Student: The target is a putative Xre family DNA binding protein from Gordonia: MIDYDTREAAFRAEMTADERAESDARTKNIELQGHLAQVTYDARTRAGLTLADLAERIGEPVDFVEDIEDSGVTPTIELLDRIARACGERLTFTFTAA
The starting minibinder is: SGELEANVKQMRKLLPKIGDQLEKLLKKVANKEAVTKEEVEKVLDDFEEELKKAKDPKKMRDIAILFYYILGQMQKEMGLPGFSNQ

Co-folded model of the target and the binder:
Amino acid sequence: MIDYDTREAAFRAEMTADERAESDARTKNIELQGHLAQVTYDARTRAGLTLADLAERIGEPVDFVEDIEDSGVTPTIELLDRIARACGERLTFTFTAA
Amino acid sequence: SGELEANVKQMRKLLPKIGDQLEKLLKKVANKEAVTKEEVEKVLDDFEEELKKAKDPKKMRDIAILFYYILGQMQKEMGLPGFSNQ
Repeated sequence: MIDYDTREAAFRAEMTADERAESDARTKNIELQGHLAQVTYDARTRAGLTLADLAERIGEPVDFVEDIEDSGVTPTIELLDRIARACGERLTFTFTAA
Repeated sequence: SGELEANVKQMRKLLPKIGDQLEKLLKKVANKEAVTKEEVEKVLDDFEEELKKAKDPKKMRDIAILFYYILGQMQKEMGLPGFSNQ
């Protein structure tokens, strides 16, 4: 049997306990970055803006906006607020039970 | 999903060969083409070769975490062939 779970488990087994903790933290960060990438992409496309249009409106390089949408960075809440306003929307969020 | 596509784009920036292979798998499923077990095994094997060549173990560990996360997304969202033969 060959699957990604088996290969991932072997990779994880070579880590120290500290490295596994860092790995688990990174996995959660990937989840957050992916969600924020989608939120940003959806807001921008609903507004009919190109990457360059959004970058200009929020005062950031276009490569940086691309990195947000490519799940490469975690934007600050201040930056998300600027993105939302540039797209004609407002940032809101809540905590929900896990 | 858009999140899966974003993660694959990030992988292409980090490891172009691996990311390209993952993007091809996504496109095959989008076109309703079969993804073979051998295709999935090849990307796994190629990635493991990249791990062996890595000069920066911490950076490569971060990349590996993303790689395995992407495969988990693909299995969950697309049902990759042959992976769940338990």

Tutor: All structures and effects here are computed, not measured by experiment.

Student: If A64I+L71V were made in the binder, would binding suffer?

Tutor: Yes, predicted binding suffers, so the start remains the working design. Ile64 rests on target Phe11 as alanine does, but Val71 loses leucine's contact with target Tyr4. Valine may be too short, or the bulkier isoleucine may displace its neighbours, since binder Leu51 and Arg61 both leave Phe11.

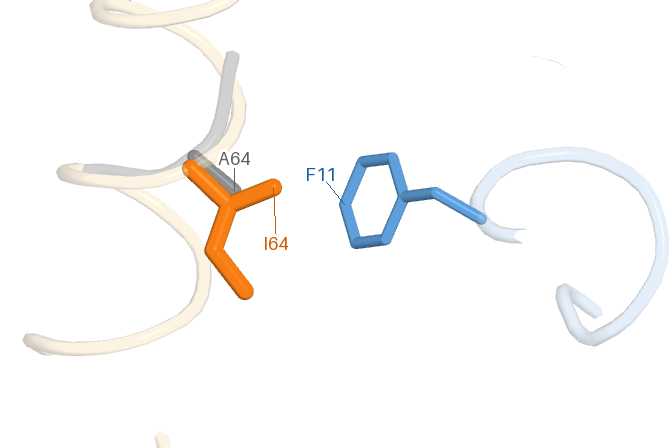
A64I beside target Phe11, with the old side chain gray, the new one orange and target residues blue. The close-ups each come from a single predicted structure, whose polar contacts are dashed; the description keeps to bonds found in a majority of the models.

Student: Could L44V+Y69L boost affinity?

Tutor: No, predicted binding falls sharply, and the mutant is dropped. In the working design, Leu44 lies against target Arg7, and Tyr69 covers target Thr27, Ile30 and Glu31. Smaller side chains may leave gaps, but the mutant cannot be placed reliably.

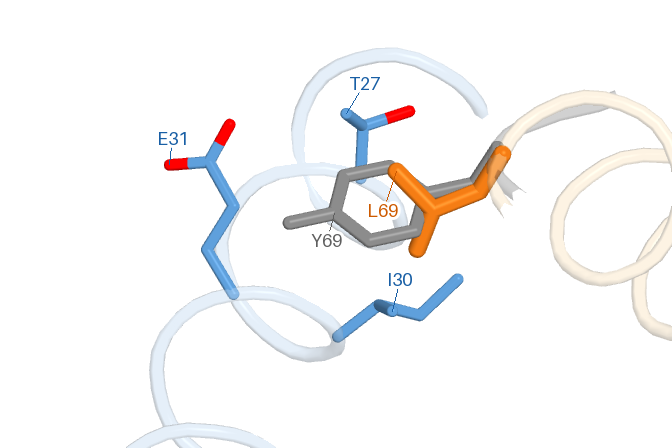
Y69L overlaid on the earlier pose, near target Thr27, Ile30 and Glu31.

Student: After D62E+L66M, does the binder attach better?

Tutor: No, it is predicted to attach about as before, and neither replacement is kept. Met66 takes over leucine's contact with target Ile30. Glu62 still touches target Arg26, but loses a backbone hydrogen bond to it and approaches the like charge of target Glu22.

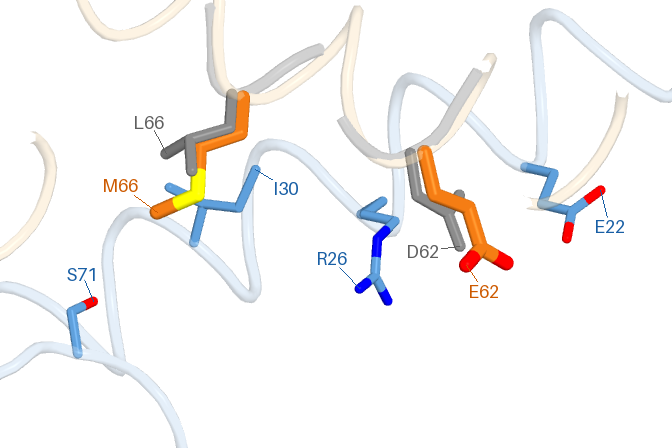
D62E+L66M with target Glu22, Arg26, Ile30 and Ser71.

Student: Up, down or flat: how does D45E+Y68N affect binding?

Tutor: Down, in the prediction, so the start stays. Glu45 loses aspartate's salt bridge to target Arg7 despite having the same charge. Asn68 hydrogen-bonds to that arginine but gives up tyrosine's packing across target Arg7, Glu8 and Phe11. Either loss could be responsible.

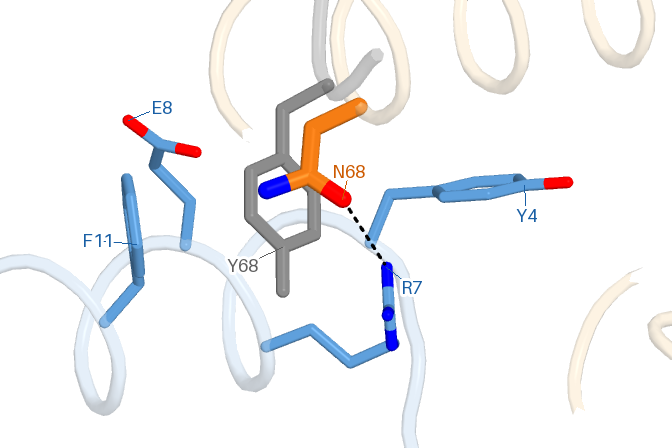
Y68N among target Tyr4, Arg7, Glu8 and Phe11.

Student: Would binding suffer with K13Y+L71M?

Tutor: Yes, predicted binding suffers badly, and the mutant, which has no dependable pose, is discarded. Tyrosine cannot reproduce binder Lys13's salt bridges to target Asp67 and Asp70. That is a plausible cause, though replacing binder Leu71 against target Tyr4 may contribute.

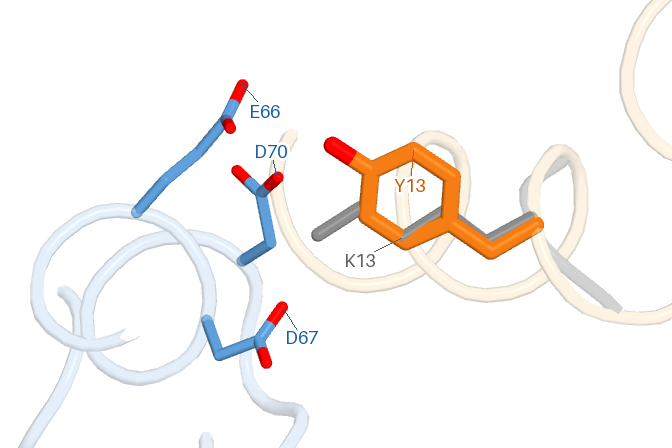
K13Y overlaid on the earlier pose, near target Glu66, Asp67 and Asp70.

Student: Could E3Q+L44E strengthen binding?

Tutor: No, it is expected to weaken binding greatly and is set aside. Binder Glu3 normally meets target Gly34, His35 and Gln38, while binder Leu44 leans on target Arg7. A charge at 44 may spoil nonpolar packing, even beside arginine, but the mutant's placement is too uncertain to tell.

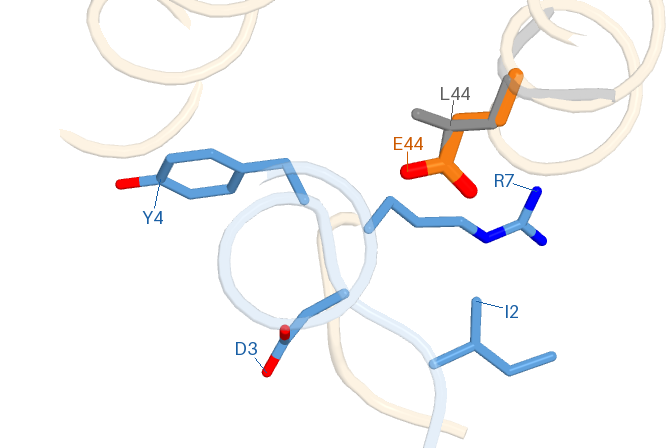
L44E overlaid on the earlier pose, near target Ile2, Asp3, Tyr4 and Arg7.

Student: Does the binder attach better after E48Q+K58Q?

Tutor: No, it is predicted to attach far less well, with no trustworthy arrangement, so both are dropped. Binder Glu48 forms a salt bridge with target Arg7, whereas binder Lys58 has no regular partner. Losing the acid seems the likelier cause.

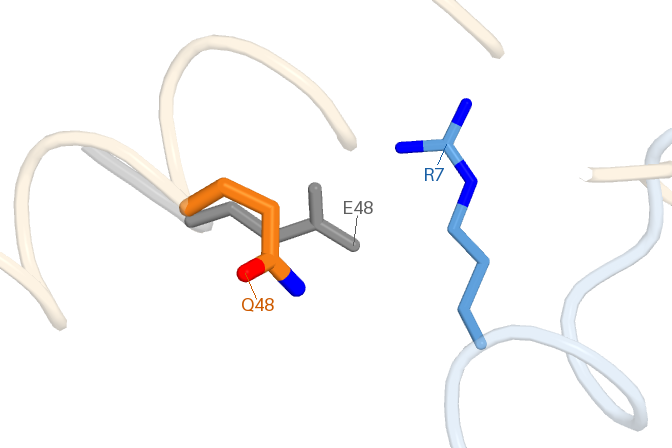
E48Q overlaid on the earlier pose, beside target Arg7.

Student: Up, down or flat for K9L+R61G?

Tutor: Far down in the prediction, with no reliable pose, so the start stands. Binder Lys9 touches target Asp70. Binder Arg61 lies against target Phe11 and Met15 and forms salt bridges with target Glu19 and Glu22. Removing two positive charges near acids probably hurts, and glycine may also loosen the binder's fourth helix.

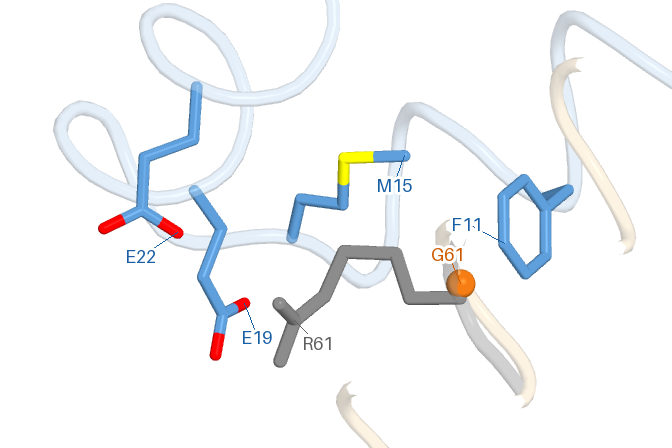
R61G overlaid on the earlier pose, near target Phe11, Met15, Glu19 and Glu22.

Student: If Q10H+I65T were made, would binding suffer?

Tutor: No, predicted binding actually improves, and this becomes the working design. Binder Gln10 only grazes the target, whereas His10 nestles against target Ser71 and Gly72 and hydrogen-bonds to the Ser71 backbone. Thr65 keeps isoleucine's contact with target Arg26 and adds a hydrogen bond to target Ser23. Both seem suited to these polar partners, though their contributions cannot be separated.

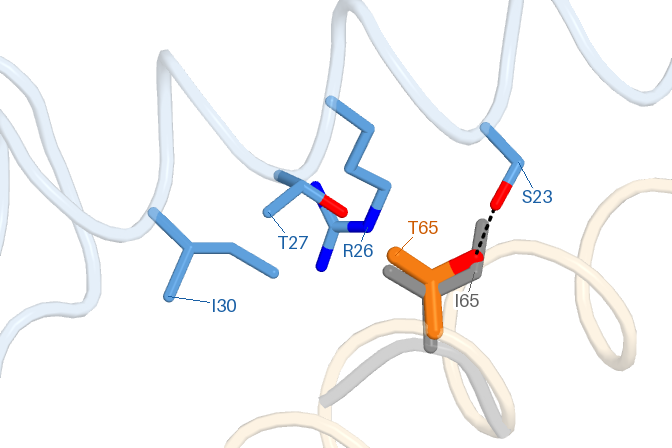
I65T with target Ser23, Arg26, Thr27 and Ile30.

Student: Could N7H+Y68F boost affinity?

Tutor: Yes, predicted binding rises, and both replacements carry forward. His7 keeps asparagine's hydrogen bond to target Ser71 and also reaches target Ile30. Phe68 covers target Arg7, Glu8 and Phe11 just as tyrosine does, suggesting that the hydroxyl is dispensable.

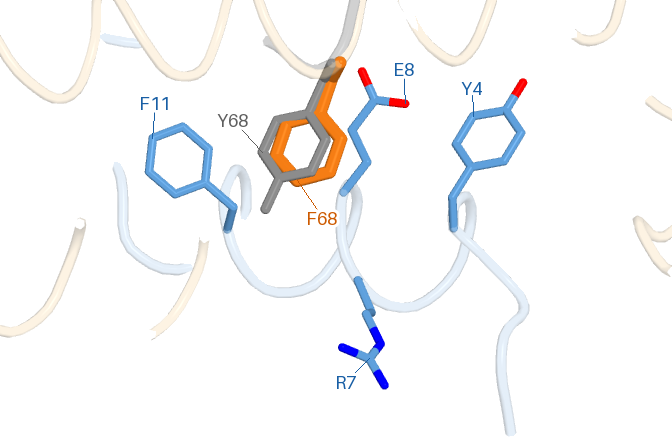
Y68F among target Tyr4, Arg7, Glu8 and Phe11.

Student: After K9M+E41M, does the binder attach better?

Tutor: No, modelled attachment is about as before, and neither is kept. Met9 touches target Asp70 as lysine does, so that positive charge appears optional. Met41 trades glutamate's salt bridge with target Arg7 for packing against target Met1, perhaps an even exchange.

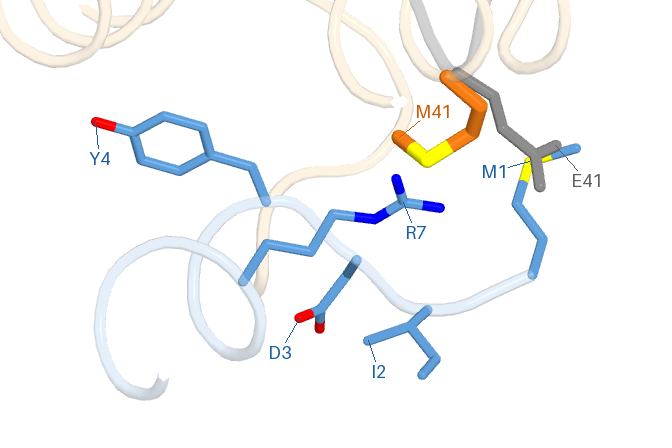
E41M with target Met1, Ile2, Asp3, Tyr4 and Arg7.

Student: Up, down or flat with F83L+Q86M?

Tutor: Flat, as computed, so the working design is unchanged. In the binder's tail, Leu83 meets target Tyr4 as phenylalanine does, suggesting that a ring is unnecessary there. Neither glutamine nor methionine at 86 engages the target consistently.

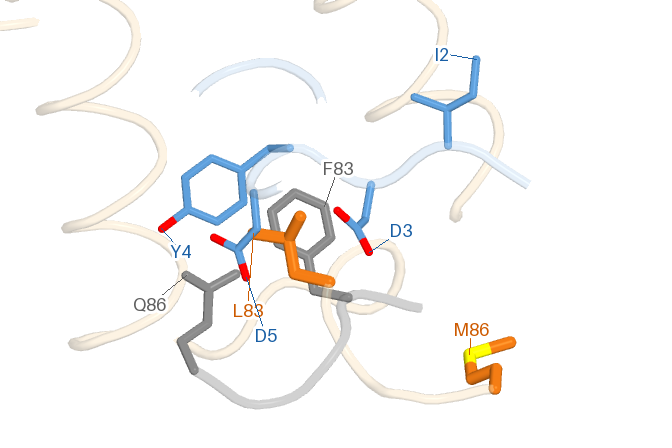
F83L+Q86M with target Ile2, Asp3, Tyr4 and Asp5.

Student: Would binding suffer from K13H+D62G?

Tutor: Yes, it is predicted to suffer, and both are rejected. In the working design, Lys13 forms salt bridges with target Glu66, Asp67 and Asp70. The shorter, mostly neutral histidine reaches only Asp70, through packing and a hydrogen bond. Gly62 keeps a backbone hydrogen bond to target Arg26 but loses aspartate's packing there, which may also matter.

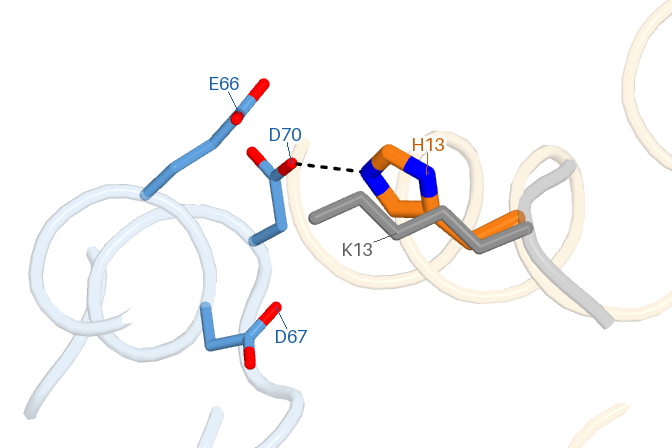
K13H facing target Glu66, Asp67 and Asp70.

Student: Could L44V+D62E strengthen binding?

Tutor: No, predicted binding stays level, and neither is adopted. Val44 still touches target Arg7, and Glu62 here preserves aspartate's contacts with target Arg26. This hints that Y69L is the costlier half of L44V+Y69L, although the surrounding sequence differs.

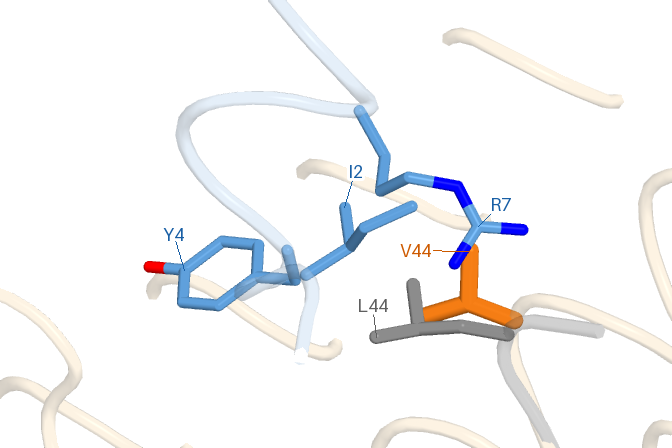
L44V near target Ile2, Tyr4 and Arg7.

Student: Does the binder attach better after E41V+L51K?

Tutor: Yes, it is predicted to attach better, making this the working design. Lys51 swaps leucine's contact with target Phe11 for a salt bridge to target Glu14. Val41 gives up the bridge to target Arg7 and settles against target Met1, as does binder Glu38. Met41 makes a similar trade in a mutant with no gain, so lysine may be the larger contributor.

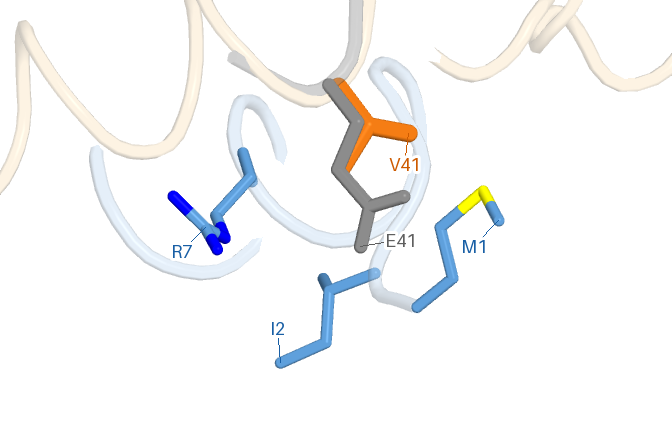
E41V with target Met1, Ile2 and Arg7.

Student: Up, down or flat: what does L44V+K58H do?

Tutor: Predicted binding goes down, so neither stays. Binder Leu44 now spans target Asp3, Tyr4 and Arg7, while valine reaches only Arg7, and binder Glu38 and Val41 lose target Met1. Leucine's reach may matter more in this working design. However, His58 also loses lysine's faint contact with target Glu22.

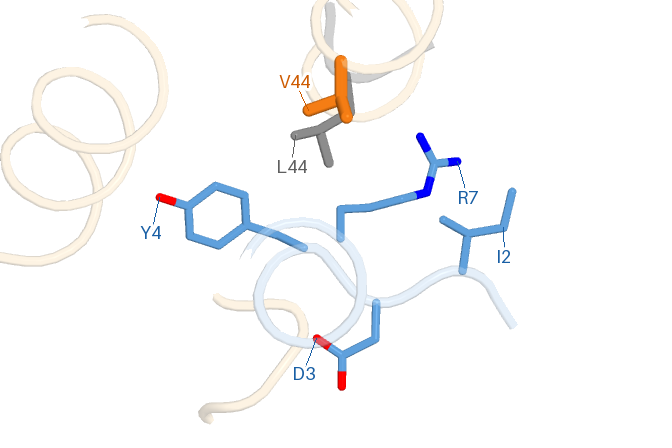
L44V near target Ile2, Asp3, Tyr4 and Arg7.

Student: If K51M+F68M were made, would binding suffer?

Tutor: Yes, modelled binding suffers, and the working design stands. Met51 touches target Phe11 but forfeits the salt bridge to target Glu14. Met68 retains target Tyr4 and Glu8 but loses target Arg7 and Phe11, probably because a slender chain covers less than a ring.

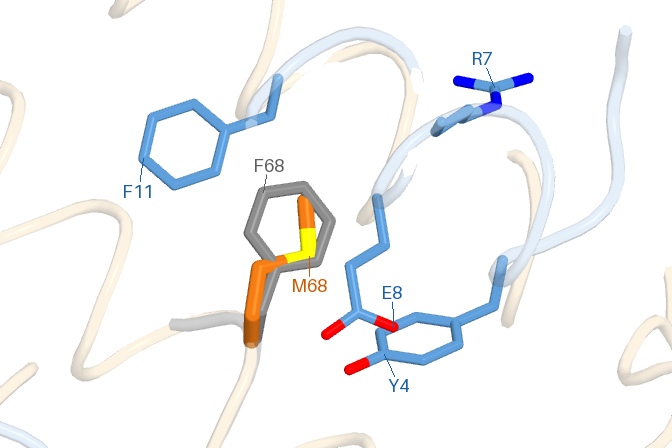
F68M among target Tyr4, Arg7, Glu8 and Phe11.

Student: Could L44M+G72V boost affinity?

Tutor: No, it is expected to reduce binding and is not kept. Met44 loses leucine's contact with target Asp3. Val72 presses against target Tyr4, which glycine only skims, and binder Phe68 loses its backbone hydrogen bond with that tyrosine. The added bulk may disturb the fit.

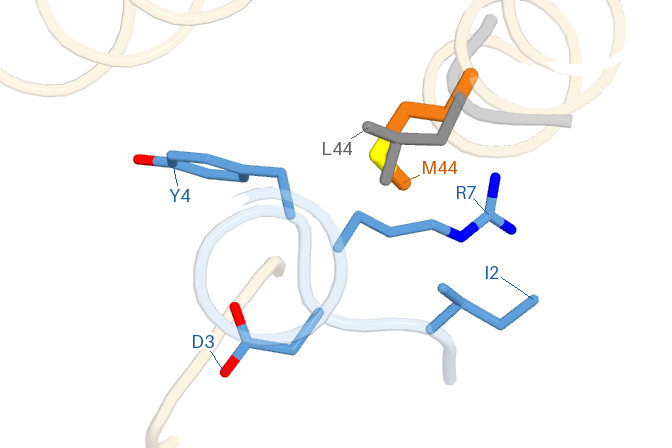
L44M near target Ile2, Asp3, Tyr4 and Arg7.

Student: Which design is best overall?

Tutor: The one carrying N7H+Q10H+E41V+L51K+I65T+Y68F, which is predicted to bind far better than the start, with a confidently modelled interface. Its sequence is: SGELEAHVKHMRKLLPKIGDQLEKLLKKVANKEAVTKEEVVKVLDDFEEEKKKAKDPKKMRDIATLFFYILGQMQKEMGLPGFSNQ

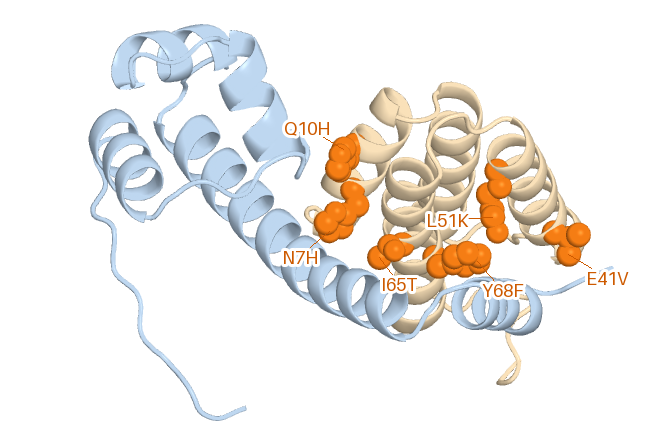
The whole final complex, with the target pale blue, the binder pale orange and side chains that differ from the start as orange spheres.

Student: What does this target want from a binder?

Tutor: The replacements come in pairs, so individual preferences are inferences. On the binder's first helix, the predictions favor histidines at 7 and 10 around target Ser71, and lysine at 13 facing target Glu66, Asp67 and Asp70.

On the third helix, they favor Val41 against target Met1, Leu44 across target Asp3, Tyr4 and Arg7, the acids Asp45 and Glu48 near that arginine, and Lys51 paired with target Glu14.

On the fourth, they favor Arg61 for target Glu19, a small polar Thr65 for target Ser23, and Leu71 against target Tyr4. Rings suit 68 and 69, covering the target patches around Phe11 and Ile30 respectively.

Binder positions 9, 66, 83 and 86 appear more forgiving. The predictions argue against removing the charge at 13, 48 or 61, adding one at 44, shrinking the residues at 68 or 69, and crowding target Tyr4.